# Point mutations in a minibinder against a Bacteroidota PepSY-like protein

Target, a beta-lactamase-inhibitor-like PepSY-like domain-containing protein from Bacteroidota (possibly one domain of it): MKRPLIKIFKSPPKSVPEAIQKVLLSHFPGAINIDWEQKKVSYEAIFYMNDIEHIARFSHEGILKEYKKNLWPSELPKEIADECNKLGEIMNAIVILRKENRFFEVIIRDPALKRNLLLFNENGDLLDSHKL

Starting binder, a 68-residue minibinder with three helices: DAIKEFERAHNALARELREEGYSRETIGKLGKAFEALKEEYKDKLNSPEAAEEFKEKFEELAEKFRSQ

The predicted pose of the binder on its target:
């Protein structure tokens, strides 16, 4: 089945409370191009700092629950980059911060040109792997 | 405003491509192509005809990067 085109012209997102907007800027001063989405139990912001996409999720009370940041492959911890390079070409990567835990999600293209998503903890342990 | 709507659309496309495993370089090329398109239309989007043309060209751009 052909994948549908993304919903690129959807309705403007609903506003979020000013207090939540201020919490975002306190965590990420200089955030620009901020786009909010209200989710069932959270508020999610997509924004940019230095041309790098960030995604942050806040509880309705304003607690930062998770954030994600795009990485260049050179920004991966060396052990993780080395392991990924043994398996294929690193296509892209993100860092995920949940509370005090840091994870790295890496997409590689193996020699058969199949893409795999790999999830590592900050110690370099592979936690999950699946084909895309 | 129309520019912000298109910026959100580009951001959504870039995120989708990342999740599908496109390289950081390819996603950057999409960003450059989008900025060029935005510059071409920056003073024209109050015209309904030009806004529709921008939408059509952006959809063509999206399909180009999704079809590789």
């Amino acid at each position: 089945m052909k994948r549908p085109l993304i919903k690129i012209f959807k309705s403007p997102p609903k506003s979020v409370p000013e207090a939540i907007q201020k919490v975002l800027l306190s965590h990420f001063p200089g955030a620009i191009n901020i786009d909010w989405e209200q989710k069932k139990v959270s508020y999610e912001a997509i924004f940019y700092m230095n041309d790098i996409e960030h995604i942050a999720r806040f509880s309705h009370e304003g607690i930062l629950k998770e954030y994600k940041k795009n990485l260049w492959p050179s920004e991966l911890p060396k052990e993780i980059a080395d392991e990924c390079n043994k398996l294929g070409e690193i296509m892209n990567a993100i860092v995920i911060l949940r509370k005090e835990n840091r994870f790295f999600e890496v997409i590689i293209r193996d020699p058969a040109l199949k893409r795999n998503l790999l999830l590592f903890n900050e110690n370099g342990d592979l936690l999950d792997s699946h084909k895309l | 405003d129309a520019i912000k709507e298109f910026e959100r659309a580009h951001n959504a496309l870039a995120r989708e491509l990342r999740e599908e495993g496109y390289s950081r370089e390819t996603i950057g090329k999409l960003g450059k192509a989008f900025e060029a398109l935005k510059e071409e239309y920056k003073d024209k989007l109050n015209s309904p005809e030009a806004a529709e043309e921008f939408k059509e060209k952006f959809e063509e751009l999206a399909e180009k990067f999704r079809s590789q």

The site combined the target's N-terminal segment (R3, L5, I8 and F9) with a surface of strands and loops, including D35, I46, Y48, E53, N92 and I94. Binder helices 1 and 3 met the N-terminal segment, while helix 1 and the following loop extended across the strands.

All structures and binding effects described here were computed, not measured. Each candidate carried one mutation and was compared with the working design, the best sequence up to that point.

## 1. L13T

Binder L13, in helix 1, had no persistent contact with the target. Evaluated against the working design, L13T was predicted to bind equivalently. The threonine only grazed target I8, and binder E59 lost contact with target F9. This position probably contributed little to the interface with either side chain, and leucine was kept.

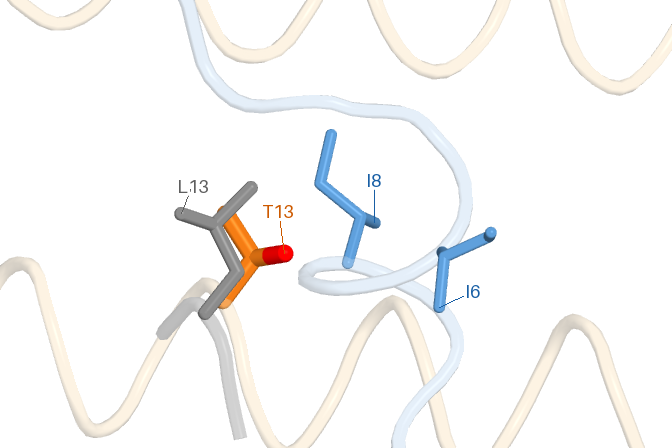
L13T near target I6 and I8, with the old side chain in gray, the new one in orange and target residues in blue. Each close-up shows one of several predicted models, with close polar atoms joined by dashes; a bond that most other predictions lack is treated as absent in the text.

## 2. E5F

Binder E5, in helix 1, lay in slight contact with target F9. The computed verdict on E5F was a large loss, and it was discarded. No reliable pose emerged, leaving the cause unclear. Placing a ring beside the target's phenylalanine was evidently not enough to produce favorable packing.

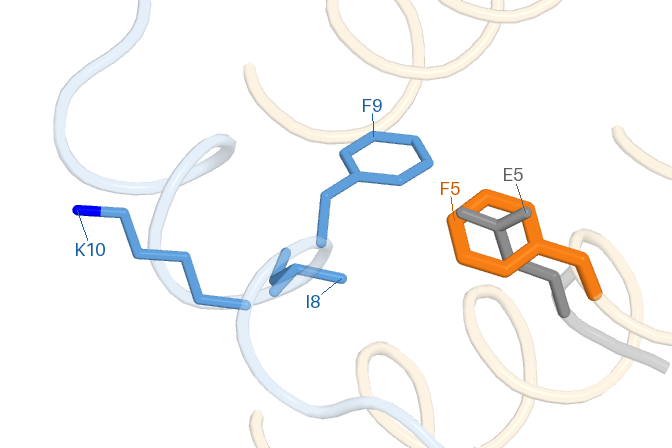
E5F with target I8, F9 and K10.

## 3. R66Y

Binder R66, in helix 3, packed against target L5 and sat near the like-charged target R3. R66Y was expected to weaken binding and was not adopted. Its placement on the target was uncertain. Removing a possible charge repulsion thus brought no net benefit, perhaps because tyrosine fitted this segment poorly.

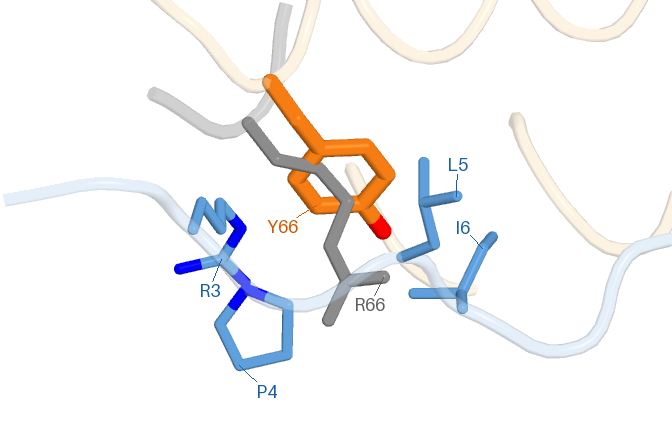
R66Y with target R3, P4, L5 and I6.

## 4. K55N

Binder K55, in helix 3, rested against target F9. Introduced into the working design, K55N was a major setback for predicted binding, so lysine stayed. The complex could not be modelled with confidence. Lysine's methylene chain can cover an aromatic ring, which the short, polar asparagine would probably do less well.

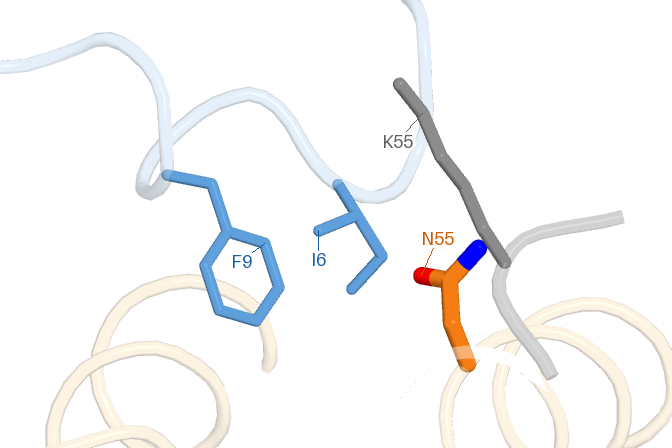
K55N with target I6 and F9.

## 5. E7D

Binder E7, in helix 1, made marginal contact with target N33. In comparison with the working design, the modelled binding of E7D was judged worse, and it was set aside. It gave no dependable pose. Aspartate keeps the charge but offers less nonpolar surface and favors helices less, and either difference may have mattered.

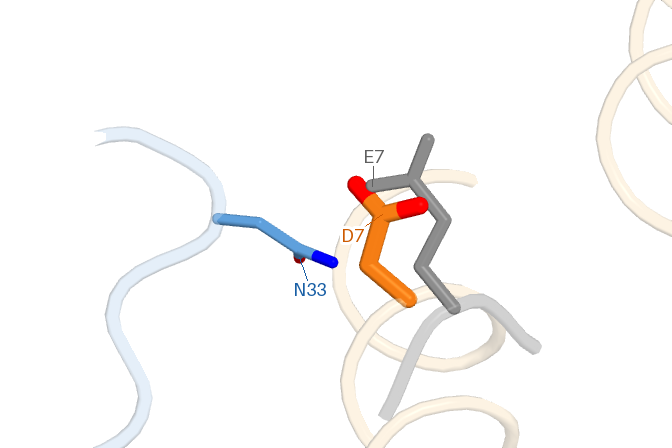
E7D beside target N33.

## 6. R18K

Binder R18, in helix 1, formed a salt bridge with target E53, hydrogen-bonded to target N70 and, through a backbone interaction, to N92, and packed against target N92 and I94. For R18K, the prediction was a large loss, and arginine was retained. No convincing pose was found. Positive charge alone appeared insufficient, probably because lysine lacks the reach and the flat, multiply donating guanidinium group of arginine.

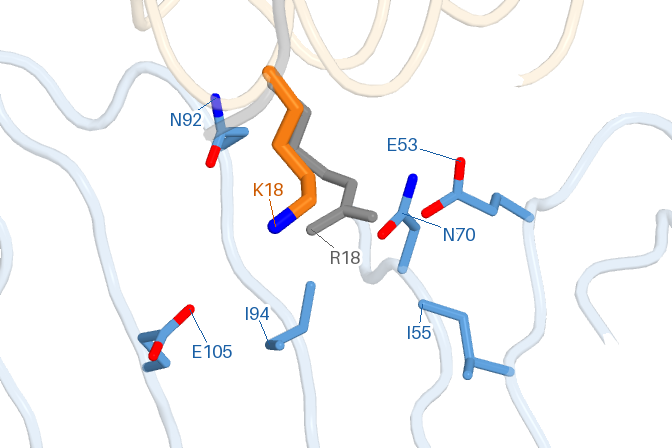
R18K among target E53, I55, N70, N92, I94 and E105.

## 7. E60A

Binder E60, in helix 3, did not consistently touch the target. E60A was expected to leave binding essentially unchanged and was not carried forward. Alanine also stayed clear of the target, as would suit a position outside the interface. The hydrogen bond from binder N11 to target Y48 disappeared without evident cost.

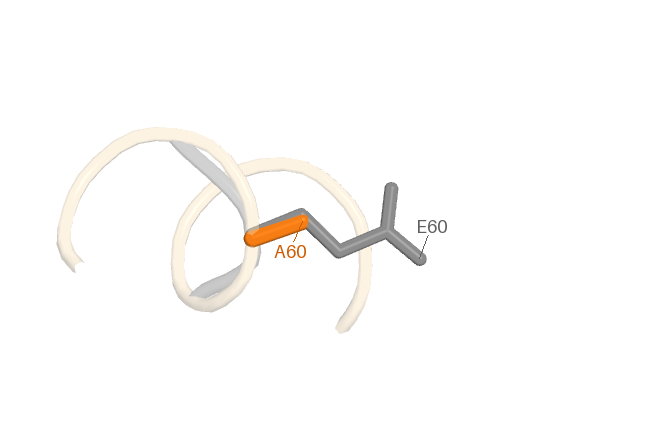
E60A, with the old binder laid onto the new pose and no target residue close enough to draw.

## 8. R66L

This candidate replaced binder R66, which lay against target L5 and close to target R3, with leucine. In the calculations, R66L was a severe setback for binding and was rejected. As with tyrosine, the pose was unresolved. Leucine may have been too short to supply the contact that arginine made, although no structure confirmed this.

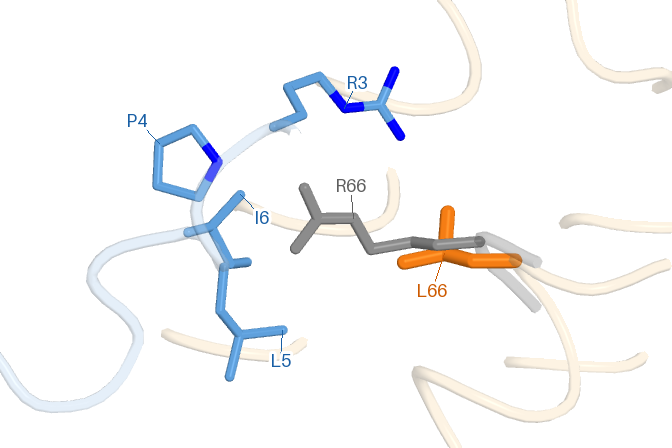
R66L laid onto the earlier design's pose, with target R3, P4, L5 and I6.

## 9. E20Q

Binder E20, at the end of helix 1, formed a salt bridge with target R3. The predicted binding of E20Q was judged comparable to that of the working design, which remained in place. Glutamine gave up the bridge and only brushed target R115 and L132. Binder R18 also lost its bridge to target E53, suggesting that neither ion pair was decisive.

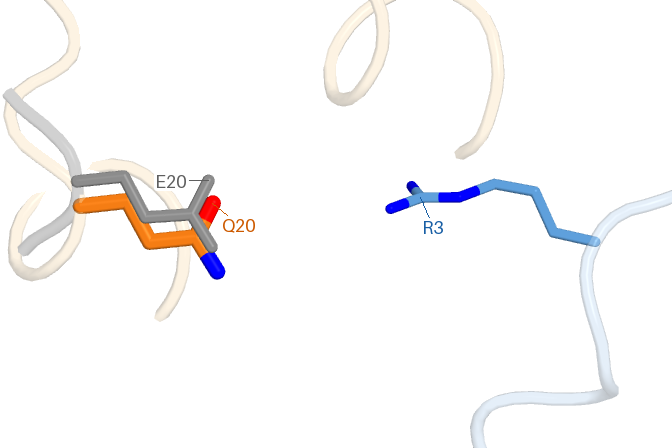
E20Q near target R3.

## 10. E7I

This candidate placed isoleucine at binder position 7, where glutamate only skimmed target N33. The computed verdict was a large gain, and E7I entered the working design.

Isoleucine packed against target N33. Nearby, binder H10 settled onto target Y48, while binder N11 exchanged its hydrogen bond to Y48 for one to the backbone of target N33 and packed against target I46. Binder R18 lost its hydrogen bond to target N70. Taken with E7D, this suggested that nonpolar bulk seated helix 1 better than a carboxylate did. Even a polar target residue can offer a packing surface.

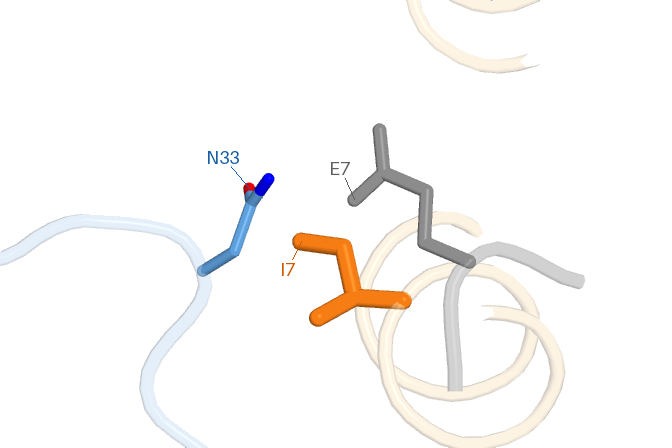
E7I beside target N33.

## 11. R24Y

In the updated working design, binder loop residue R24 hydrogen-bonded to target N70 and the backbone of target D51, packed against target W72, and shared a backbone-to-backbone hydrogen bond with target M91. R24Y was predicted to weaken binding sharply and was dropped. The variant could not be placed reliably. Tyrosine might stack on tryptophan, but probably could not reproduce arginine's polar contacts as well.

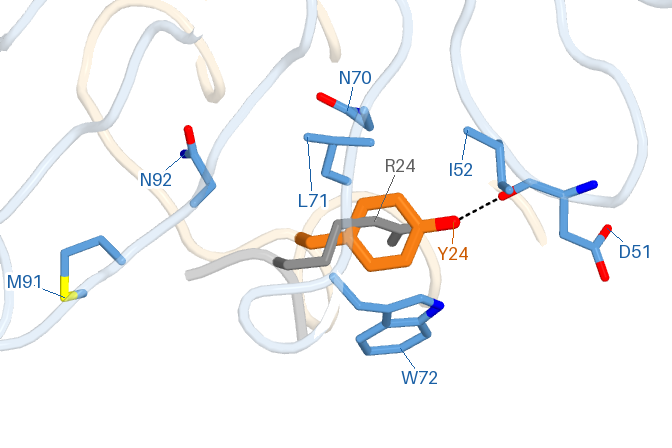
R24Y with target D51, I52, N70, L71, W72, M91 and N92.

## 12. F58Y

Binder F58, in helix 3, packed against target I8 and F9. Once introduced, F58Y proved a major setback for modelled binding, and phenylalanine was kept. No trustworthy pose was obtained. Since the residues differ only by a hydroxyl, this hydrophobic contact may have lacked either the room or a hydrogen-bond partner for it.

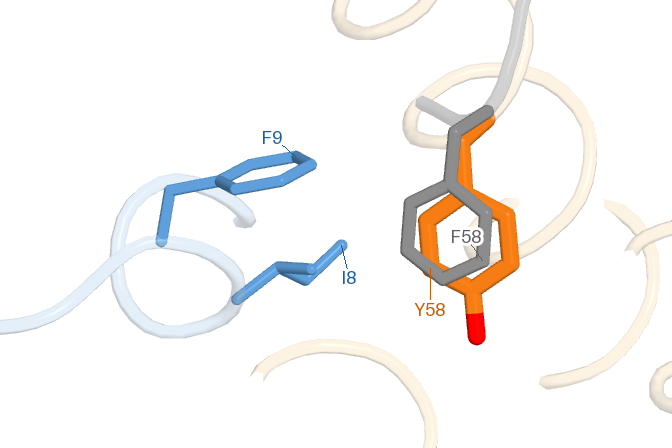
F58Y against target I8 and F9.

## 13. K38D

Binder K38, in helix 2, donated a hydrogen bond to target N33. Relative to the working design, K38D was predicted to bind far worse and was not retained. Aspartate made no lasting target contact, and the pose shifted. Binder R15 lost its salt bridge to target E44 and its packing on I55, and binder E5 left target F9, although binder R18 regained its hydrogen bond to target N70. The long, positive lysine may have helped hold the binder's orientation.

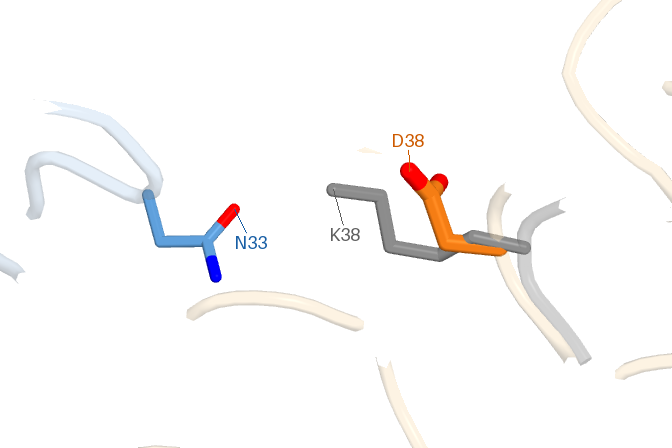
K38D near target N33.

## 14. A9M

Binder A9, in helix 1, sat against target I8 and F9. The computed verdict on A9M was neutral, so alanine remained. Methionine touched both residues only lightly, and binder E5 and F6 lost their packing on target F9. The larger side chain seemed to be accommodated without adding useful contact.

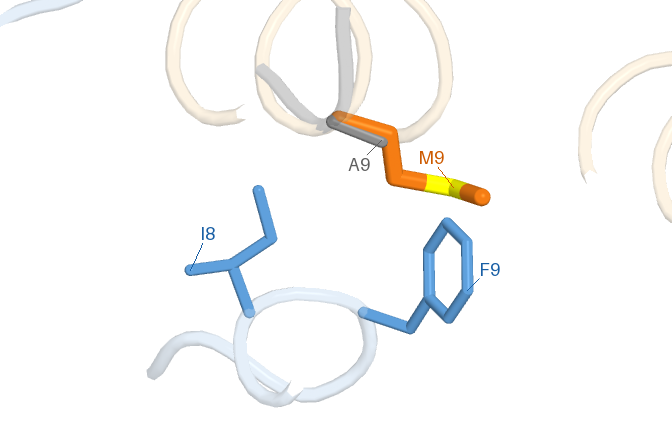
A9M with target I8 and F9.

## 15. G31Y

Binder G31, in helix 2, had no regular contact with the target. G31Y was expected to strengthen binding substantially and joined E7I in the working design.

The tyrosine packed against target Y48 and D51 and hydrogen-bonded to D51. Binder R24 also gained packing against target N70, L71 and P73. The ring probably filled space left empty by glycine, with its hydroxyl finding a suitable partner. Replacing glycine may also have steadied the helix.

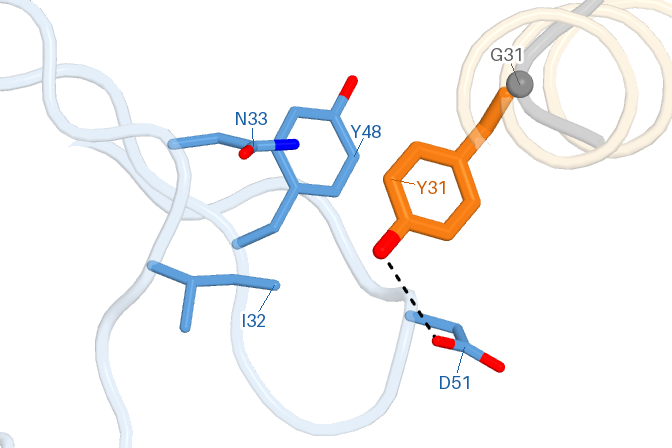
G31Y with target I32, N33, Y48 and D51.

## 16. E35R

Binder E35, in helix 2, accepted a hydrogen bond from target N33. Set against the working design, E35R was judged equivalent in predicted binding and was not adopted. Arginine formed a salt bridge with target D51 instead. However, binder E16 lost its bridge to target R3, and binder R15 approached the like-charged target K68. These changes may have offset one another.

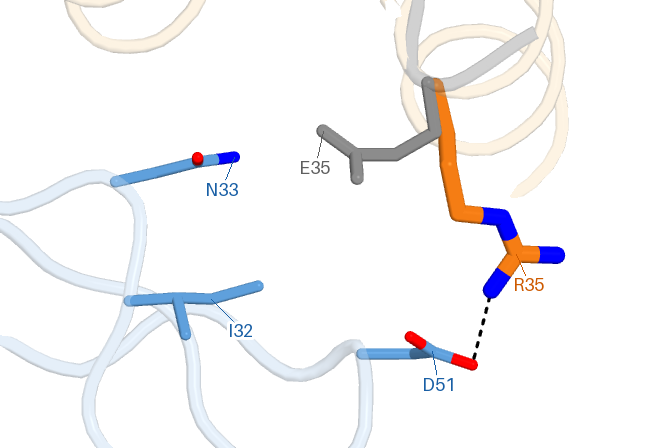
E35R with target I32, N33 and D51.

## 17. R66W

Binder R66 now packed against target R3 and hydrogen-bonded to its backbone, despite their like charges. For R66W, the calculated result was neutral, and arginine stayed. Tryptophan packed against target R3 and I8. Elsewhere, binder E5 and E59 left target F9, binder E16 lost its bridge to target R3, and binder R15 neared target K68.

Tryptophan's broad surface may have replaced arginine's contacts where tyrosine and leucine could not. Those earlier candidates lacked E7I and G31Y, however, so the difference cannot be assigned to the side chain alone.

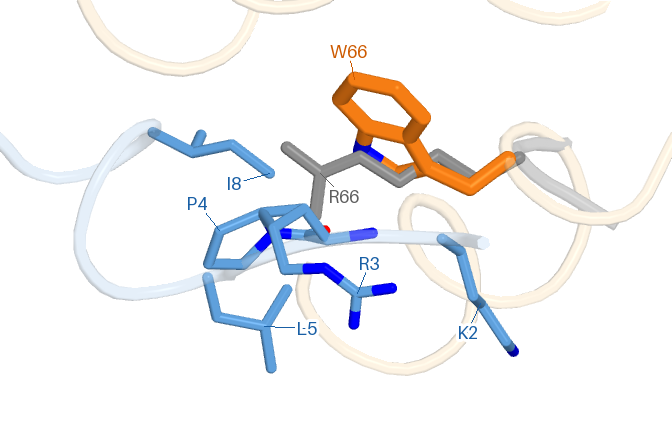
R66W with target K2, R3, P4, L5 and I8.

## 18. A62K

Binder A62, in helix 3, lightly touched target L5 and I8. Placed in the working design, A62K was a neutral change for predicted binding and was not kept. Lysine made no persistent target contact, and may simply have turned toward solvent. Binder F6 and A9 lost packing on target F9, binder E16 lost its bridge to target R3, and binder R15 moved near target K68, all at little apparent cost.

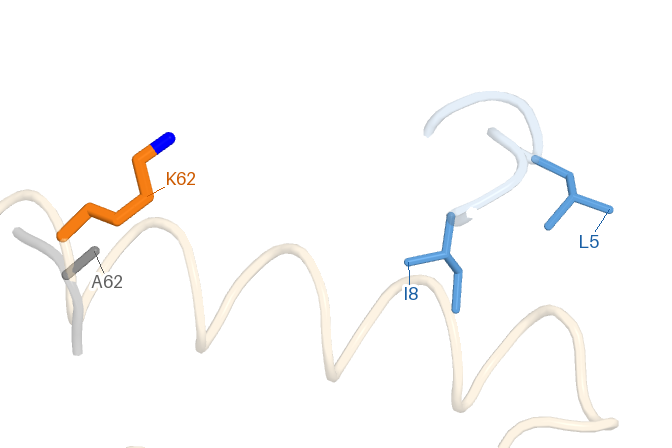
A62K near target L5 and I8.

## Final design

The best design carried E7I and G31Y. It was predicted to bind far better than the starting binder, and its interface was modelled with confidence.

Final binder: DAIKEFIRAHNALARELREEGYSRETIGKLYKAFEALKEEYKDKLNSPEAAEEFKEKFEELAEKFRSQ

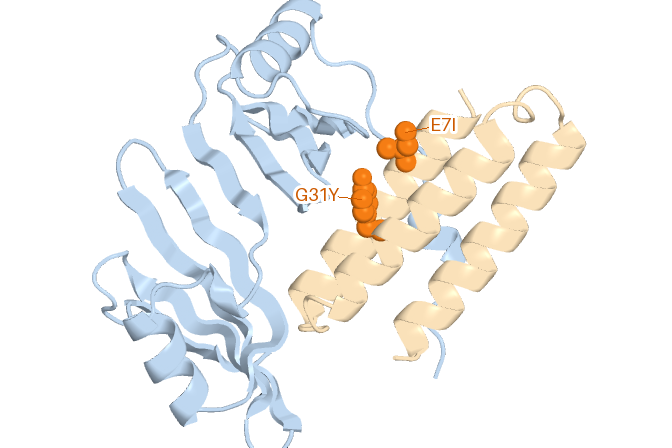
The final complex, with the target in pale blue, the binder in pale orange and the side chains that differ from the start as orange spheres.

## What the predictions favor at this site

The predictions favored added packing around target N33, Y48 and D51, supplied by a nonpolar side chain at binder position 7 and a tyrosine at position 31. Around target I8 and F9, they favored retaining the nonpolar ring of binder F58 and the long chain of K55. On the more polar surface, they favored arginine at binder position 18, facing target E53 and I94, arginine at 24, beside target N70 and W72, and lysine at 38, reaching target N33. Binder position 66 accepted arginine or, in the improved design, tryptophan against target R3.

The changes to avoid, by these predictions, were short polar or acidic replacements at binder positions 7, 38 and 55, phenylalanine at 5, tyrosine at 24 or 58, and lysine at 18. Tyrosine and leucine at 66 were also disfavored in the starting binder. The substitutions tried at binder positions 9, 13, 20, 35, 60 and 62 made little computed difference. Overall, the models rewarded close packing where the binder had made little or no contact, more than the gain or retention of an individual salt bridge.